Mutating a nanobody against an HTH cro/C1-type domain-containing protein

A proline in a loop between two helices was the landmark of this site on the target, an HTH cro/C1-type domain-containing protein. The binder was a 117-residue nanobody, numbered here sequentially along its chain. All structures and outcomes were computed, so each change in binding is a prediction and not a measurement.

Target sequence: MPTPQEKADFSERLKFSMSRAPEKMRGATDLALRFNLRYQGEPVSPQTAHKWLTARSIPTVDKLQTLADWFKVDQHWLHYGPSPSGNPQATPKPLARDEHYPASEETLELATKIEALSPHHRYLLEELVEQFYGSMKR

Starting nanobody: QVQLQESGGGLVQPGGSLRLSCAASGSSIEIIFVGWYRQAPGKQREPVAISADEVRTAYAEPVKGRFTISRDNAQNKVYLQMNSLKPEDTAVYYCWLLLDDGPPPSWGQGTQVTVSS

Here is the predicted structure of the unmutated complex.
Amino acid sequence: MPTPQEKADFSERLKFSMSRAPEKMRGATDLALRFNLRYQGEPVSPQTAHKWLTARSIPTVDKLQTLADWFKVDQHWLHYGPSPSGNPQATPKPLARDEHYPASEETLELATKIEALSPHHRYLLEELVEQFYGSMKR
Amino acid sequence: QVQLQESGGGLVQPGGSLRLSCAASGSSIEIIFVGWYRQAPGKQREPVAISADEVRTAYAEPVKGRFTISRDNAQNKVYLQMNSLKPEDTAVYYCWLLLDDGPPPSWGQGTQVTVSS
Repeated sequence: MPTPQEKADFSERLKFSMSRAPEKMRGATDLALRFNLRYQGEPVSPQTAHKWLTARSIPTVDKLQTLADWFKVDQHWLHYGPSPSGNPQATPKPLARDEHYPASEETLELATKIEALSPHHRYLLEELVEQFYGSMKR
Repeated sequence: QVQLQESGGGLVQPGGSLRLSCAASGSSIEIIFVGWYRQAPGKQREPVAISADEVRTAYAEPVKGRFTISRDNAQNKVYLQMNSLKPEDTAVYYCWLLLDDGPPPSWGQGTQVTVSS
């Protein structure tokens, strides 16, 4: 089973490979769509591609081969990277945290409904919330 | 469970057109991706077209500009319009669906497309 660090390192190599590809991919749905156009096995869901991007899983060897061929990178590098050279460079700055405020009853009910959604619908909702919240910060 | 039935194949002359249809039946299940694969004799199965939703589509390079995938969510049907057909398009065409949180659907027998003079 891959360690959390192995998943994180894979996710970074995947994102690096995507950033250098000629295709513009804006998220997990685009990644899955284009992957499935090149993959001869069972198609993957946007949720599966999201797990790759968020360091929650590493693809199986046959899927890694498809990604490596697509992005024109070495499959072994994509899977395992080069020799480890990771030294943490910065100590995280401690931040004071306010007391947690309990969510309203309506907010808790909404959260329960969200947890009951299918993985795909939950992913879509998370994407929308992120986009709306981001636009409010401007 | 969802079952798939492909139809619309046949024999056509080069330059002709065919419209393939794929009907899905079963419980009410949201379709995430729809797509078409093809397999020519002696060759590996290859993707042809895929659609993520009403607007996001992608096509394999040999068919770009000639083939169009579409879907009718109300009728649970997927279509592949094939124009300007060439002999190298000769293959058995299979549809597939990726469903929300479910197993992949069963594959049908496919529909034969033959392009020859």

That proline was the target's P43, flanked by E42, V44 and S45. The preceding helix offered the nonpolar L33 and L37 near the charged D30 and R34. Each round mutated the best design so far, called the parent sequence.

Round 1 made two CDR3 mutations, L98I and P103D. L98 had rested against the target's S45, while P103 had no lasting contact. For this binder, the pair was predicted to help binding, and both entered the parent sequence. I98 covered the target's P43, V44 and S45. D103 lay against V44 and S45 and hydrogen-bonded to T48 and to S45, including its backbone. Isoleucine's branch near the backbone may have fitted the loop better, and aspartate offered hydrogen-bond acceptors that a proline side chain lacks. Their contributions could not be separated.

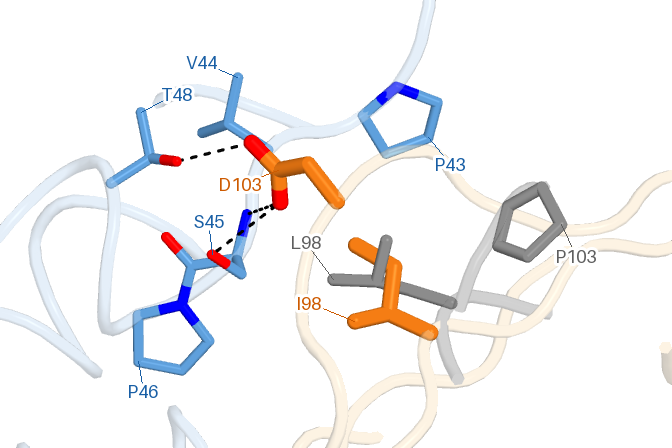
L98I and P103D beside the target's P43, V44, S45 and T48, with old side chains in gray, new ones in orange and target residues in blue. Throughout, dashed lines are the polar contacts of just the one model drawn; some don't hold up in repeat predictions, and the text doesn't count them.

Round 2 tried E30N in CDR1, where the glutamate had hydrogen-bonded to the target's H121. After E30N, the predicted affinity was about the same, and the parent sequence stayed. The shorter asparagine found no regular partner, which suggested that the bond to H121 had been worth little.

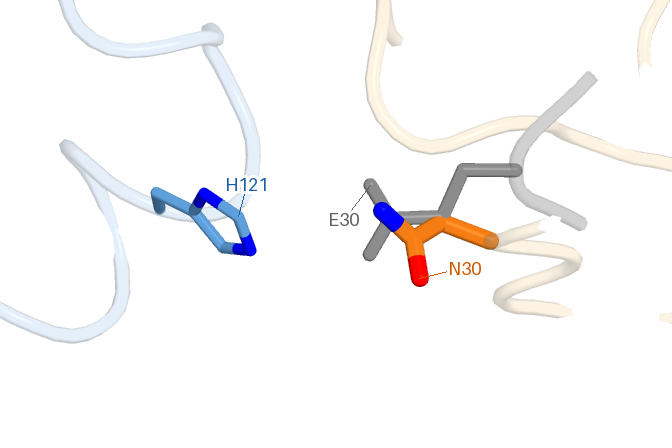
E30N shown with the target's H121.

Round 3 combined I32N in CDR1 with G102N in CDR3. I32 had leaned on the target's P46 and H120, and G102 had only grazed S45, Q47 and P119. With both mutations, modelled binding held roughly steady, and neither was kept. Neither asparagine settled against the target, and the binder's E30 and D100 lost their bonds to the target's H121 and H120. The histidine contacts again looked dispensable.

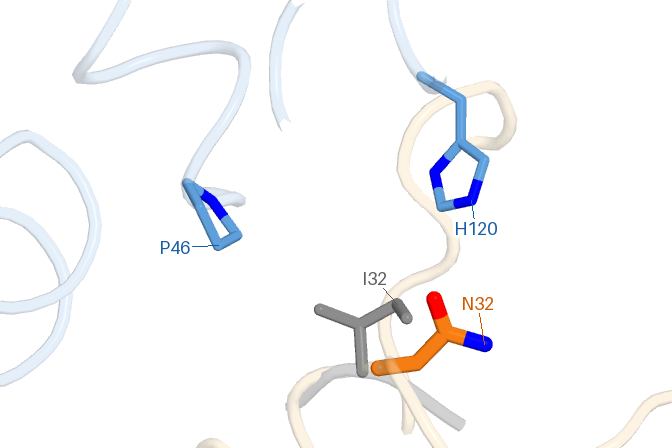
I32N beside the target's P46 and H120.

Round 4 reversed a CDR3 charge with D100R. The aspartate had touched the target's S118, and its backbone had hydrogen-bonded to that of H120. Predicted binding by the D100R variant resembled that of the parent sequence, which was retained. R100 made no persistent contact, so this position probably contributed little with either charge.

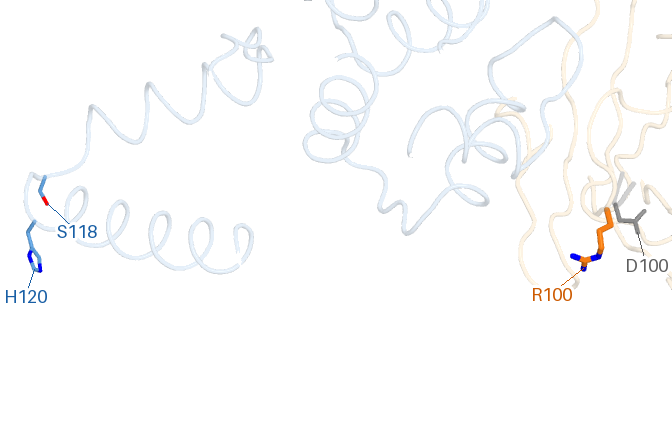
D100R with the target's S118 and H120.

Round 5 paired D101E with P104N, both in CDR3. D101 had brushed the target's P119, and P104 had brushed E42. Against the target, this form was predicted to perform on a par with the parent sequence, and it was set aside. Neither new residue engaged the target, and with so little contact beforehand there was presumably little to lose.

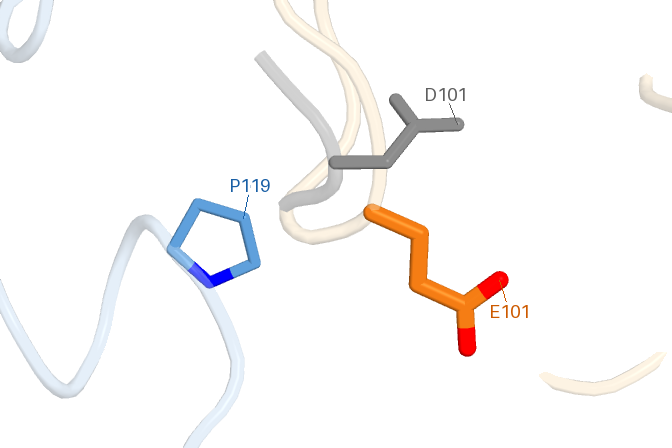
D101E near the target's P119.

Round 6 introduced A58L in CDR2, where the alanine had sat against the target's L33 and L37. Computed binding after A58L was better than that of the parent sequence, so the mutation was carried forward. L58 kept those contacts and also reached R34. Elsewhere, the binder's A52 met the target's L33, and the binder's W107 hydrogen-bonded to the target's E42. Leucine likely buried more of the helix's greasy face than a methyl group could.

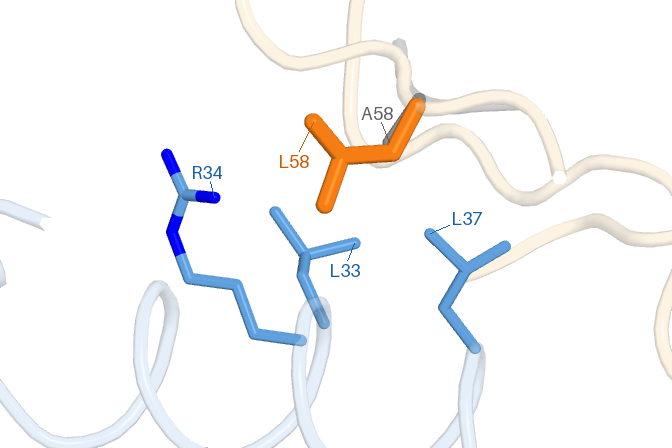
A58L against the target's L33, R34 and L37.

Round 7 tested F33M in CDR1 with P105R in CDR3. F33 had spanned the target's T29, A32, L33, S45 and P46, while P105 had lain on E42 and P43. For this binder, the combination was predicted to hinder binding, and it was dropped. M33 retained only L33 and P46, and R105 had no stable contact despite the acidic E42 nearby. The binder's Y37 also lost several of its contacts with the target loop. Giving up either the broad aromatic ring or the rigid proline could have been responsible.

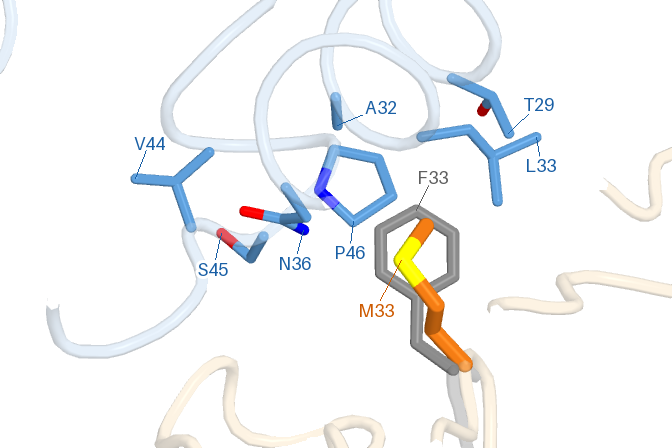
F33M among the target's T29, A32, L33, S45 and P46.

Round 8 made I32L and P105L. I32 had contacted the target's P46 and H120, and P105 had contacted E42 and P43. After these mutations, the expected affinity was far lower, and the parent sequence stood. L32 kept only H120, and L105 came away from the target. Since position 32 had tolerated asparagine in round 3, and both designs lacking P105 had suffered, the proline was the likelier cause, perhaps because it held CDR3 in shape. Neither mutation was tested alone, though.

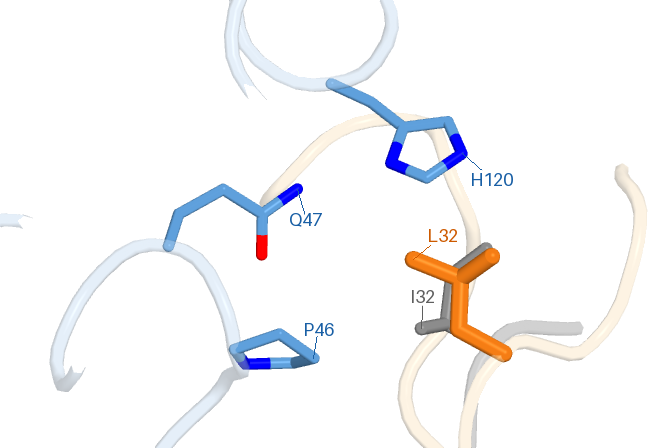
I32L beside the target's P46, Q47 and H120.

Round 9 applied I50L in CDR2 and the reversion I98L in CDR3. I50 had nestled against the target's L33, N36 and L37, and I98 against P43, V44 and S45. With the two leucines, predicted binding weakened, and both isoleucines stayed. L50 lost L33, and L98 was left with only S45. Leucine and isoleucine are isomers, so side-chain shape probably mattered at one or both positions.

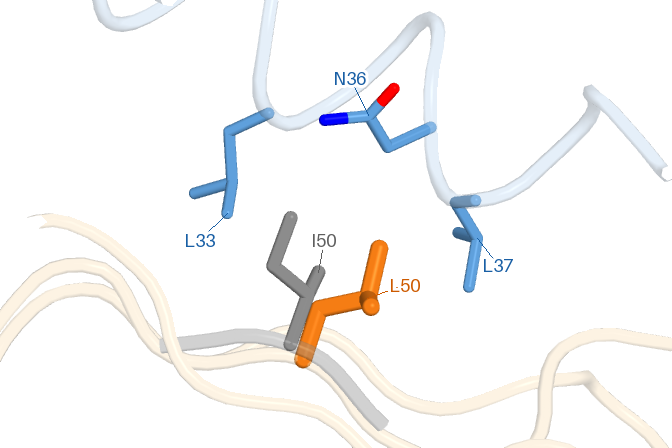
I50L facing the target's L33, N36 and L37.

Round 10 brought in I29D in CDR1 and W96M at the base of CDR3. I29 had no regular contact, and W96 had pressed on the target's P43. Modelled binding by this variant surpassed that of the parent sequence, and both mutations were adopted. D29 stayed clear of the target, while M96 still met P43. In the binder's framework, R45 gained a salt bridge to the target's E42, and Y37 gave up its hydrogen bonds to the target backbone at Y39 and G41. The slimmer, more flexible methionine may have let the loop seat differently.

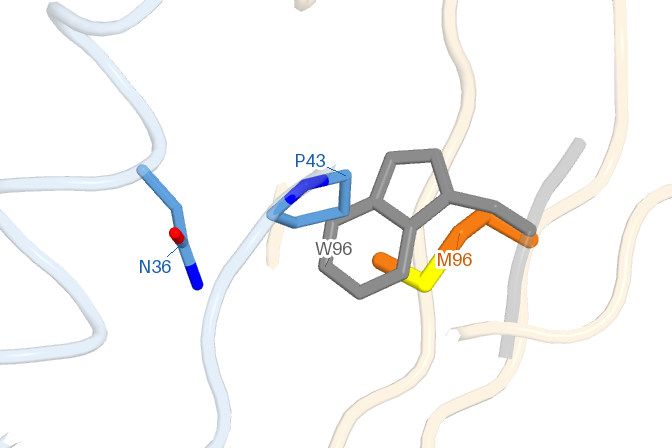
W96M with the target's N36 and P43.

Round 11 made the reversion M96W alone, replacing the methionine that lay on the target's P43. Against the target, the M96W form was predicted to perform worse than the parent sequence, so methionine remained. Tryptophan still touched P43, and the binder's Y37 regained its hydrogen bonds, but the salt bridge from the binder's R45 to the target's E42 disappeared. Because D29 was present in both designs, this pointed to position 96 as a source of the previous gain.

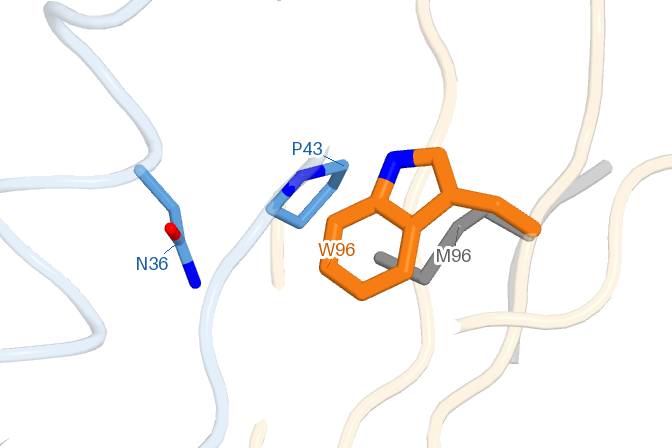
M96W beside the target's N36 and P43.

Round 12 coupled M96W with G102D. M96 had been against the target's P43, and G102 had just skimmed Q47. Computed binding after these mutations was worse than that of the parent sequence, and they were discarded. W96 met P43, the binder's Y37 bonds returned, and D102 found no partner. The tryptophan alone could account for the decline, leaving the effect of G102D unclear.

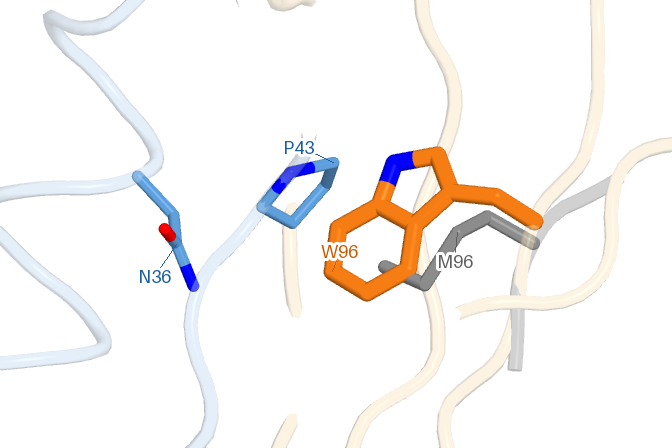
M96W near the target's N36 and P43.

Round 13 joined R56I in CDR2 to D100R. R56, which had formed a salt bridge with the target's D30 in the starting design, now only lightly touched T29, D30 and L33, and D100 had no lasting contact. For this binder, the pair was predicted to hinder binding severely, and it was rejected. I56 settled on the target's L33, and R100 grazed Q47. D100R had been neutral in an earlier parent sequence, so suspicion fell on R56I.

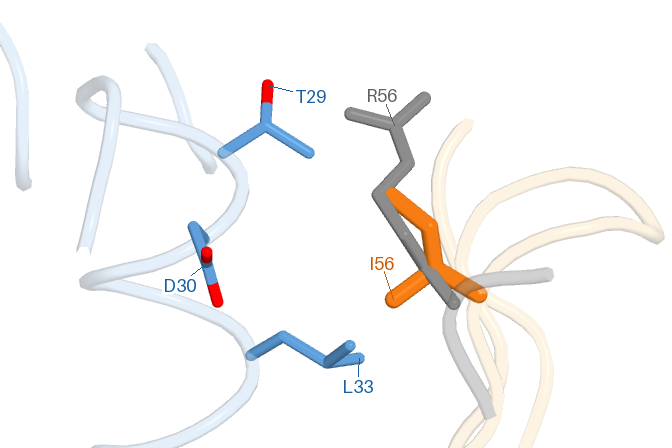
R56I with the target's T29, D30 and L33.

Round 14 tried M96W with P104R. M96 had contacted the target's P43, whereas P104 had no steady partner. After this pair, the predicted affinity was lower, and the parent sequence was unchanged. W96 lay on P43 and R104 formed a salt bridge with the target's E42, but the binder's R45 and W107 both lost hold of that glutamate. The new bridge apparently replaced existing contacts without offsetting the cost of tryptophan.

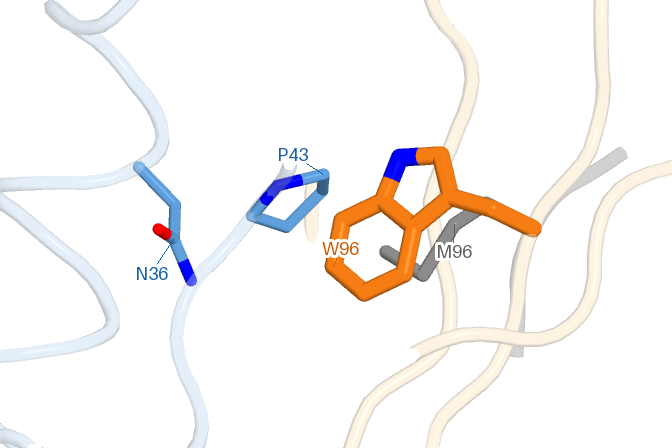
M96W shown with the target's N36 and P43.

Round 15 tested R56I by itself, removing the arginine that skimmed the target's T29, D30 and L33. With R56I, modelled binding weakened sharply, so arginine was kept. I56 again rested on L33, and this mutation was enough to explain the large drop in round 13. The contacts alone did not account for such a loss. A positive charge near the target's D30 may have mattered even without a persistent salt bridge.

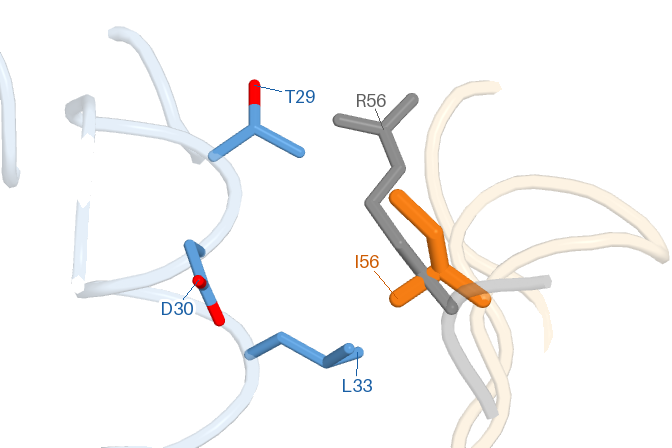
R56I next to the target's T29, D30 and L33.

Round 16 made P104R alone, at a proline with no regular target contact. Predicted binding by the P104R variant resembled that of the parent sequence, and it was not adopted. R104 did not engage the target this time, although the binder's D103 picked up a hydrogen bond to the target's S45. That supported M96W as the likely cause of the decline in round 14.

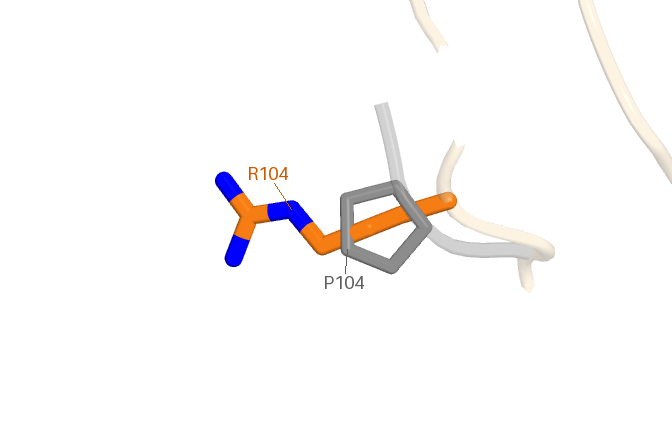
P104R, with no target residue close enough to be drawn.

The best design overall came from round 10 and carried I29D, A58L, W96M, L98I and P103D. It was predicted to bind far better than the starting nanobody, with a confidently modelled interface.

Final nanobody: QVQLQESGGGLVQPGGSLRLSCAASGSSDEIIFVGWYRQAPGKQREPVAISADEVRTLYAEPVKGRFTISRDNAQNKVYLQMNSLKPEDTAVYYCMLILDDGDPPSWGQGTQVTVSS

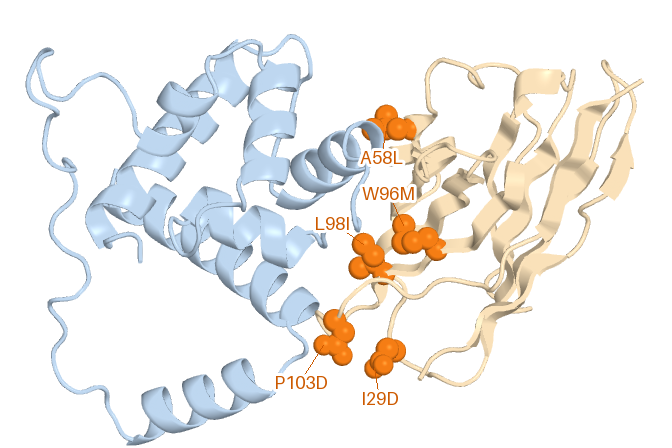
The whole final complex, with the target in pale blue, the binder in pale orange and side chains that differ from the start as orange spheres.

The predictions favored a binder that covered two neighboring patches with well-fitted nonpolar side chains. On the target helix bearing L33 and L37, that meant the binder's F33, P47, I50 and L58, with leucine preferred to alanine at 58. Around the target's P43, it meant the binder's Y37, M96, I98, P105 and W107, with methionine preferred to tryptophan at 96. They also favored arginine at binder position 56, near the target's D30, and the best design met the target's E42 with R45 and W107.

The clearest things to avoid in the binder were isoleucine at 56 and tryptophan at 96. Replacing F33, I50, I98 or P105 also looked risky, although those mutations came only in pairs, and the separate value of D29 and D103 remained unknown. The mutations tried at binder positions 30, 100, 101 and 104, like contacts with the target's S118 to H121, appeared to make little difference to predicted binding.